Designing a minibinder against CcmA

The target is the cell shape determination protein CcmA from Betaproteobacteria, or possibly one domain of it.

Target sequence: MSNQSDSLESVVIGDGVVVKGTFTVPSKAIINGVIEGDLTAEEVLIGPTGKITGRVSAKVIDVRGQLHNTIISEKSLIVRSTGKIAGKVQYSEIEIEKGGEIEGTLSQDANGPVIQVGGNAAA

Starting binder, 89 residues: GYEAVEAIYQEIVEELKKIPGAKAEFEFEIEETGDTVKIRARLFFEVNGNSLEFDLNKEPEGNEDAEERLEETLNSLRLLARFFLRANQ

Predicted structure:
């Protein structure tokens, strides 16, 4: 696995950082700070200190921090024990660890059957 | 301390200054008060009516891990700014 490929297409927003705007990250975004606005990526990981307010859209969303407003995962949404979601959540497959919290509305992807994510995703 | 962090920030400033027609505000400050060190790295950048705001406020722990993490954060800002420019040019 090449770290150079990931480092050129991925970002890490550190603790103590606030970013505002609309962003598309080609591969992975690791959020340990605050984002206000919209974030699209292949994979988003919100760390325990991370918070996103706005719209998060990705194939895989791994939540250990806070997500507010609109969350759209095309394949997998994983809410870890420290993760907290408040808002409208659209997903295909969802995993909630003991202690994880979701407040608001949940809608499974109405476009059809569970794709490979549910069958091969770690549970 | 934190010379590497400031150097990365200045490199980002140099890259963004090359963008014609953009409006930008750049601010990097290290403030020492008693035993406390505070670092602020701020960027506002606007091109073609779209804006990116970044604001880092940190009181680092004064160790190599803290400096390295700040360096990683600023390198990620560089990439985020490049993605932003591609989407807005």
């Amino acid at each position: 696995m090449s770290n150079q490929s990931d480092s050129l297409e991925s970002v890490v927003i550190g603790d103590g950082v606030v970013v505002k705007g609309t962003f598309t990250v080609p591969s992975k975004a690791i959020i340990n700070g605050v984002i206000e606005g919209d974030l699209t990526a292949e994979e988003v990981l919100i760390g325990p200190t991370g918070k996103i307010t706005g719209r998060v859209s990705a194939k895989v969303i791994d939540v250990r921090g806070q997500l507010h407003n609109t969350i759209i995962s095309e394949k997998s949404l994983i809410v870890r024990s420290t993760g907290k979601i408040a808002g409208k959540v659209q997903y295909s497959e969802i995993e909630i660890e003991k202690g994880g919290e979701i407040e608001g509305t949940l809608s499974q992807d109405a476009n059809g059957p569970v794709i490979q994510v549910g069958g091969n995703a770690a549970a | 301390g934190y010379e590497a962090v400031e150097a990365i920030y200045q490199e980002i400033v140099e890259e963004l200054k090359k963008i014609p027609g953009a409006k930008a505000e750049f601010e990097f400050e290290i403030e020492e008060t008693g035993d406390t060190v505070k670092i602020r790295a701020r960027l506002f950048f606007e091109v073609n009516g779209n804006s990116l705001e970044f604001d880092l406020n940190k009181e680092p722990e004064g160790n190599e891990d803290a400096e390295e993490r700040l360096e990683e954060t600023l390198n990620s800002l560089r990439l985020l700014a490049r993605f932003f420019l591609r989407a807005n040019q």

The site is a largely hydrophobic stretch near the target's N-terminus, including the strand from V17 to T24. The binder's third strand pairs with it, with E53, D55 and N57 forming backbone hydrogen bonds to target K20, V18 and G16, respectively. The binder's second helix lies against target side chains including V11, F23 and P26.

All structures and effects described here come from a computational model and remain unverified by experiment. Each step makes substitutions in the binder and is compared with the running best.

1. F84->W raises predicted affinity. In the binder's second helix, phenylalanine only grazes target T22, whereas tryptophan packs against target F23. The larger ring probably reaches far enough to bury more of this aromatic surface. The variant becomes the running best.

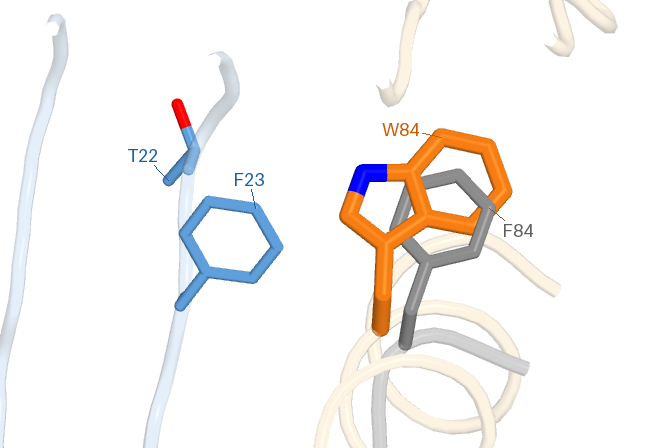
F84->W is shown beside target T22 and F23, with the old side chain gray, the new one orange and target residues blue, as in all the close-ups. Throughout, dashed lines are the polar contacts of just the one model drawn; the description keeps to bonds found in a majority of the models.

2. L56->Y with R86->W gives a much poorer predicted binder. Tyrosine keeps leucine's contact with target V17 and adds target G16, while tryptophan gives up arginine's slight touch on target P26. Binder N57 and K58 lose their hydrogen bonds to the backbone of target G16 and D15. The bulky tyrosine may pry this end of the pairing open, though either substitution could be responsible. Both are dropped.

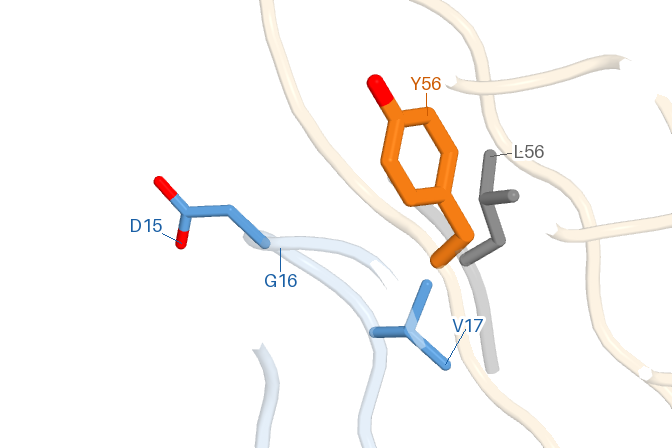
L56->Y is shown with target D15, G16 and V17.

3. D55->E leaves predicted affinity about the same. Both residues bond to target V18 through the backbone, so lengthening the acidic side chain has little to alter. The running best keeps D55.

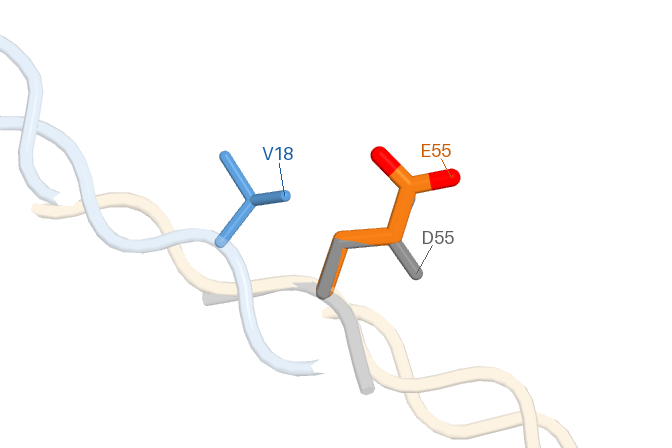
D55->E is shown with target V18.

4. D55->S also makes little difference to the modelled interface. The backbone bond to target V18 survives with a small, neutral side chain, suggesting that the negative charge is dispensable. Serine is not adopted.

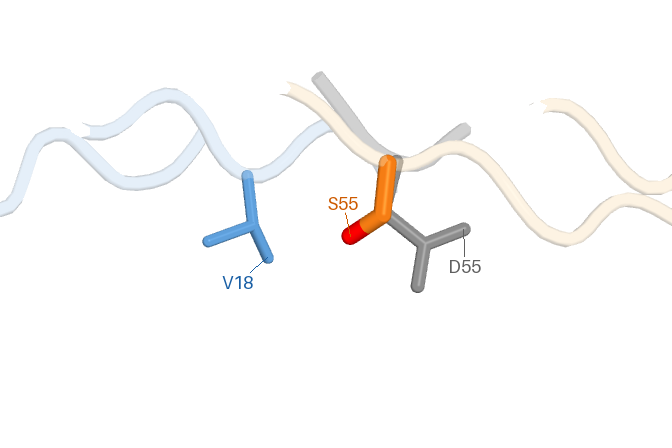
D55->S is shown with target V18.

5. E53->I with W84->M is predicted to destabilize the complex severely. Isoleucine still lies against target K20 but loses the backbone bond to it, and the bond from binder N57 to target G16 also disappears. Methionine still reaches target F23, though without a broad ring to offer. Weakened strand pairing is a plausible cause, but the two effects cannot be separated. Neither substitution is kept.

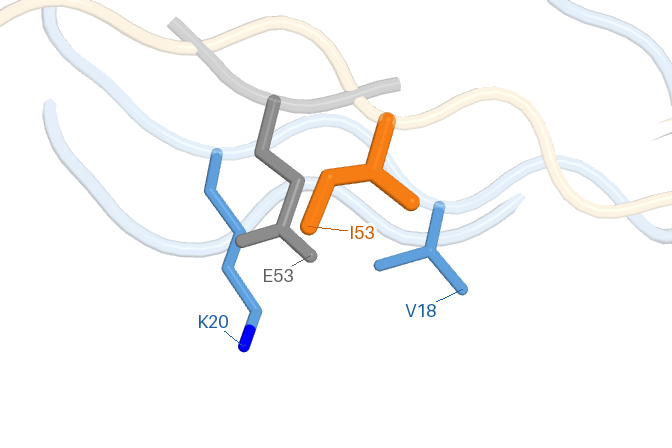
E53->I is shown with target V18 and K20.

6. With F28->Y and F54->I, predicted affinity falls. Position 28, in the binder's first strand, has no lasting contact with the target in either form. In the pairing strand, isoleucine rests on target V19, as phenylalanine does in the running best. These contacts do not explain the decline, and the pair is discarded.

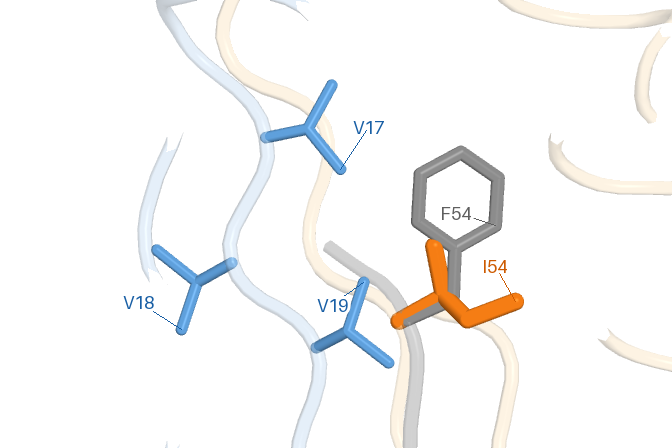
F54->I is shown with target V17, V18 and V19.

7. F54->I with F83->I makes a better predicted binder. I54 again rests on target V19. In the helix, F83 packs against target E9, V25 and P26, whereas I83 only brushes target V11 and T24 through P26. Binder L79 also leaves target L8. Smaller side chains may let strand and helix settle together more comfortably, but the contacts show no clear gain, and neither substitution can be credited alone. Both enter the running best.

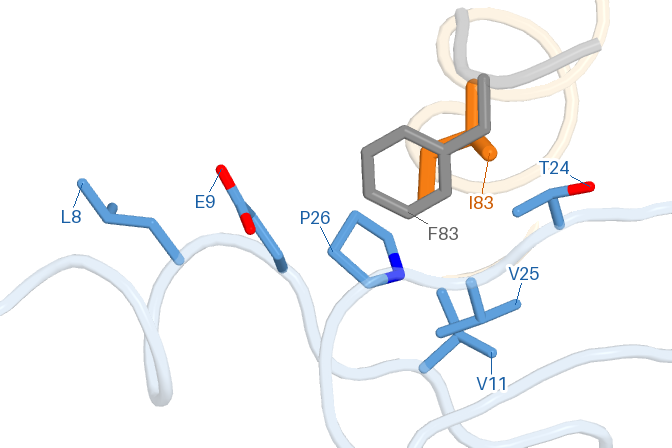
F83->I is shown with target L8, E9, V11, T24, V25 and P26.

8. I83->Y leaves the predicted stability of the complex essentially unchanged. Tyrosine turns light touches into packing against target V11, V25 and P26, and binder S76 comes to rest on target V12. More contact at this edge of the site evidently need not bring a benefit. I83 stays.

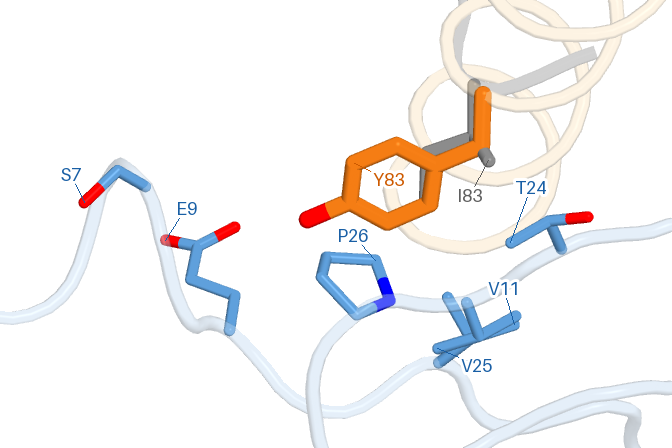
I83->Y is shown with target S7, E9, V11, T24, V25 and P26.

9. With E68->R, the modelled interface improves. Neither residue at this helix position makes steady contact with the target, so the effect appears indirect. Binder I83 now packs on target P26, and W84 gains a hydrogen bond to the backbone of target T22. Meanwhile, binder L52, E53 and L80 lose their packing on target F23, K20 and I13, respectively. Reversing the charge might suit the acidic residues around the site, or shift the helix, but the contacts do not settle the matter. R68 joins the running best.

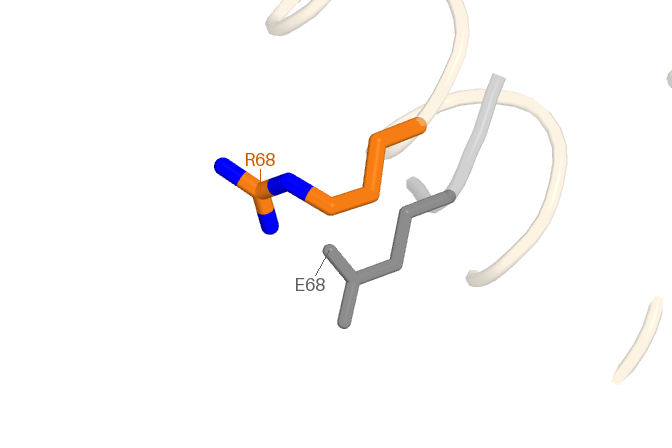
E68->R is shown with no target residue close enough to be drawn.

10. D55->M has no appreciable effect on predicted affinity. The backbone bond to target V18 persists, and the hydrophobic side chain finds no new partner. Neighbouring binder L56 loses its packing on target V17 without an evident net cost. The running best is unchanged.

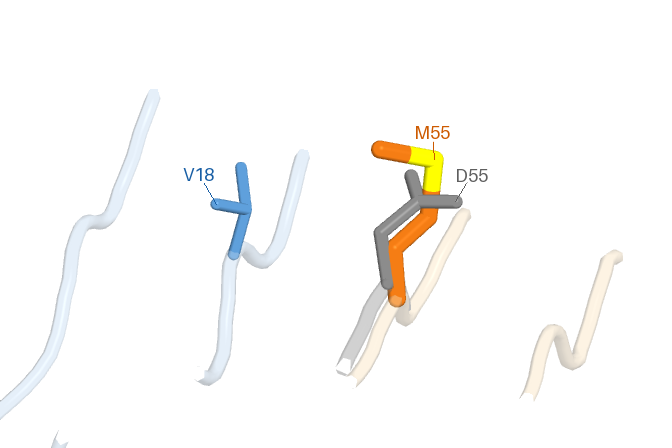
D55->M is shown with target V18.

11. D55->I yields an equally good predicted binder, or nearly so. Isoleucine's branched side chain generally suits a strand, yet it simply preserves the backbone bond to target V18. With acidic, small polar and hydrophobic residues all faring alike, this position seems to contribute through its main chain. D55 remains.

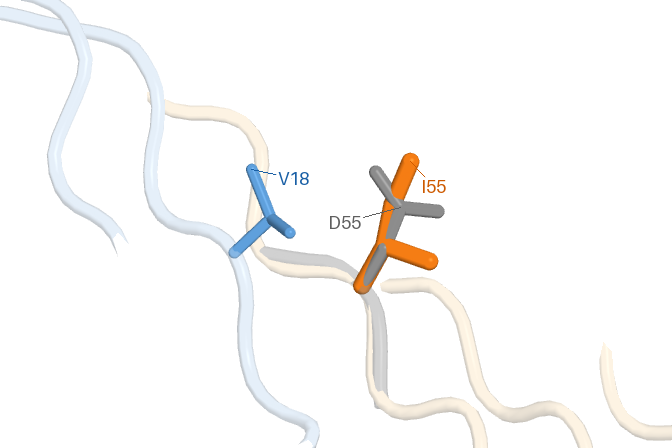
D55->I is shown with target V18.

12. I54->Y causes the modelled interface to deteriorate sharply. Isoleucine packs on target V19, but with tyrosine the model finds no reliable placement for the binder. Phenylalanine is accommodated here in earlier designs, so a ring alone is unlikely to be the problem. The added hydroxyl may be crowded or stranded in a nonpolar environment. I54 is retained.

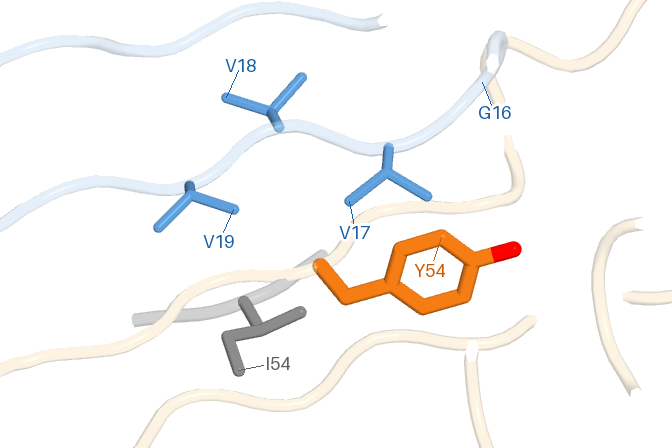
I54->Y is shown with target G16, V17, V18 and V19, with the variant laid onto the earlier design's pose.

13. S51->A with I83->V lowers predicted affinity greatly. Alanine skims target K20, G21 and T22 just as serine does. Valine trades isoleucine's contact with target E9 for V11 and V25, while keeping P26. Binder L52, K58 and S76 all gain contacts too, so the interface gives no clear account of so large a fall. Both substitutions are rejected.

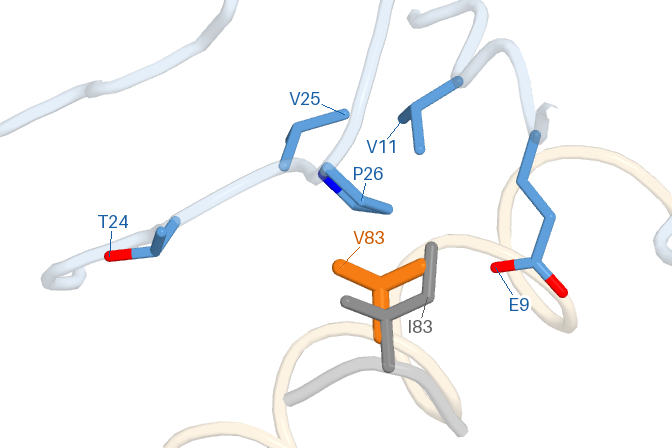
I83->V is shown with target E9, V11, T24, V25 and P26.

14. S51->N with L79->M leaves the modelled interface about as good as before. Asparagine remains at the fringe, lightly touching target K20 and G21. In the helix, methionine keeps leucine's contact with target E9 but not with V11. Both preserve the general character of the side chain, which may be why they are tolerated. Neither is carried forward.

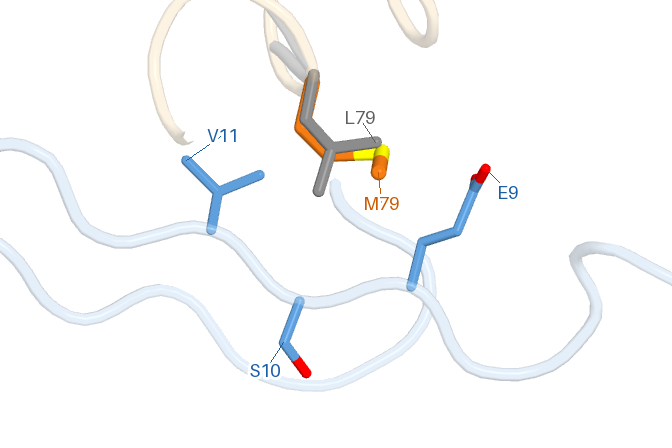
L79->M is shown with target E9, S10 and V11.

15. K58->D with R86->F is predicted to weaken binding substantially. Lysine, at the end of the pairing strand, lies close to target D15 and G16, and arginine now forms a salt bridge with target E9. Neither replacement holds a contact with the target, and binder W84 loses its bond to target T22. Removing positive charges beside acidic residues is a likely cause, especially as aspartate could repel target D15, but each substitution's share is unknown. K58 and R86 stay.

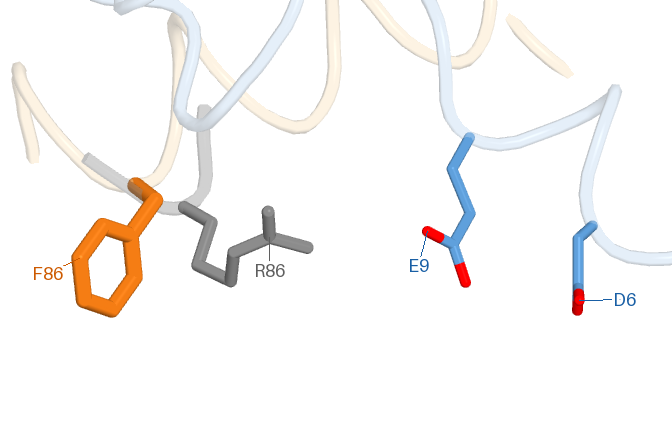
R86->F is shown with target D6 and E9.

16. L77->F produces a poorer predicted binder. Both side chains reach from the helix to target V17. With phenylalanine, binder K58 gains a salt bridge to target D15 and S76 a hydrogen bond to target V12, but I54 no longer packs on target V19. The ring may wedge the centre of the interface apart, a loss that polar contacts at the rim do not repay. L77 is kept.

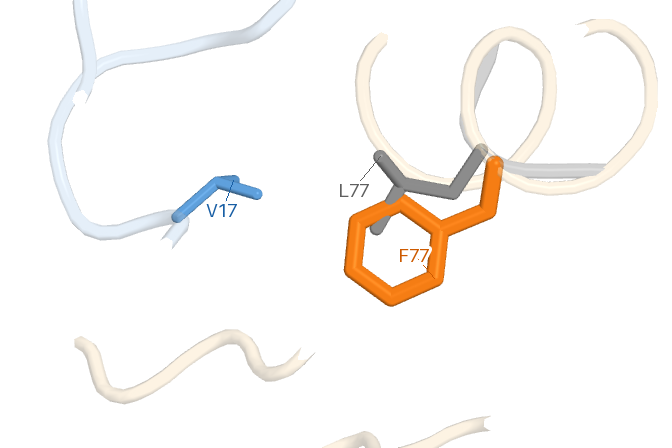
L77->F is shown with target V17.

17. With E53->S and L80->P, predicted affinity falls steeply. Serine preserves the backbone bond to target K20. Proline keeps leucine's contact with target F23 but exchanges V19 for V11 and I13, while binder I83 slips from target E9 and P26 to L8. Proline cannot donate a helical hydrogen bond and may distort the helix, although serine could also contribute. The variant is set aside.

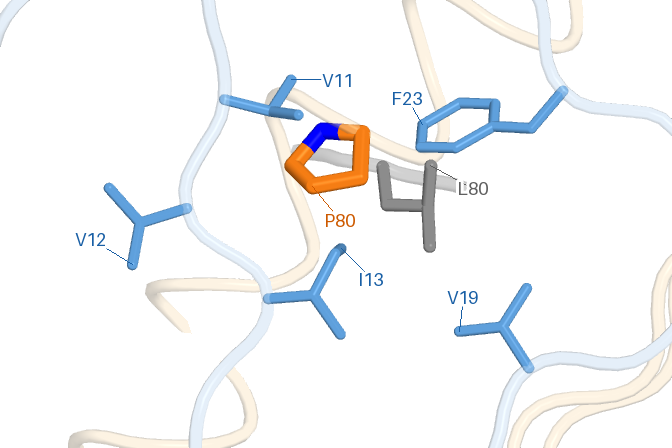
L80->P is shown with target V11, V12, I13, V19 and F23.

18. E53->L with K58->E is predicted to destabilize the complex markedly. Leucine keeps the backbone bond to target K20 and packs against that residue, while glutamate, like lysine, only grazes target D15 and G16. Contacts change little, but charge may matter: the pair removes an acid beside target K20 and places one beside target D15. Neither substitution is adopted.

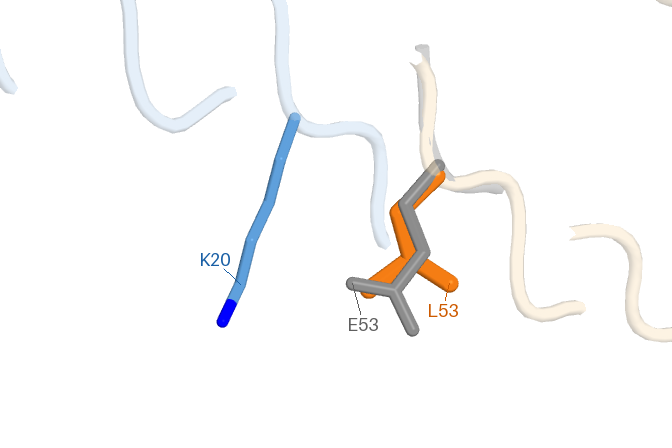
E53->L is shown with target K20.

19. L56->K makes a far poorer predicted binder. Leucine covers target V17, whereas the lysine variant has no dependable modelled position on the target. Burying a charge against this hydrophobic strand is probably too costly. L56 remains.

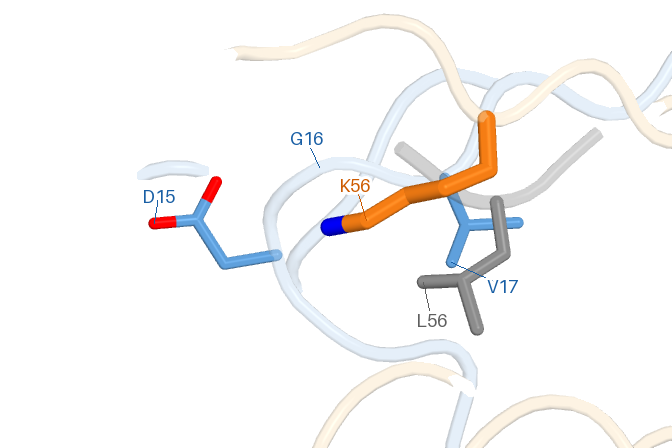
L56->K is shown with target D15, G16 and V17.

The best design overall comes from step 9 and carries F54->I, E68->R, F83->I and F84->W. It is a far better predicted binder than the start, and its interface is modelled with confidence.

Final binder: GYEAVEAIYQEIVEELKKIPGAKAEFEFEIEETGDTVKIRARLFFEVNGNSLEIDLNKEPEGNEDAERRLEETLNSLRLLARIWLRANQ

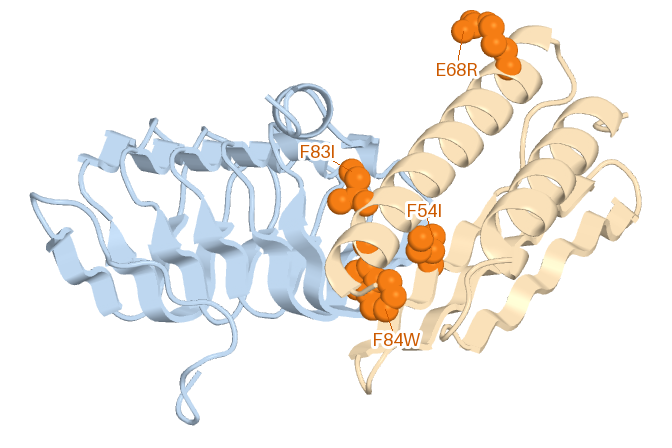
The final complex is shown with the target pale blue, the binder pale orange and the side chains that differ from the start as orange spheres.

The predictions favor a binder that pairs its strand with target K20, V18 and G16 through the backbone at positions 53, 55 and 57, with wide freedom of side chain at 55. They favor medium-sized hydrophobic residues at the centre: binder I54 and L80 on target V19, and L56 and L77 on target V17. Target F23 is covered by L80 and a large aromatic at 84, where tryptophan also bonds to target T22. At the edge, binder L79 and I83 meet target E9, V11 and P26, and position 83 accepts tyrosine about as well.

Arginine is favored over glutamate at binder position 68, despite lacking direct contact. The predictions also support keeping E53 near target K20, K58 near target D15 and R86 on target E9, although these are only ever changed alongside another substitution. They argue against tyrosine at 54, lysine at 56 and phenylalanine at 77 and, less certainly, against tyrosine at 56, an acid at 58, proline at 80 and valine at 83.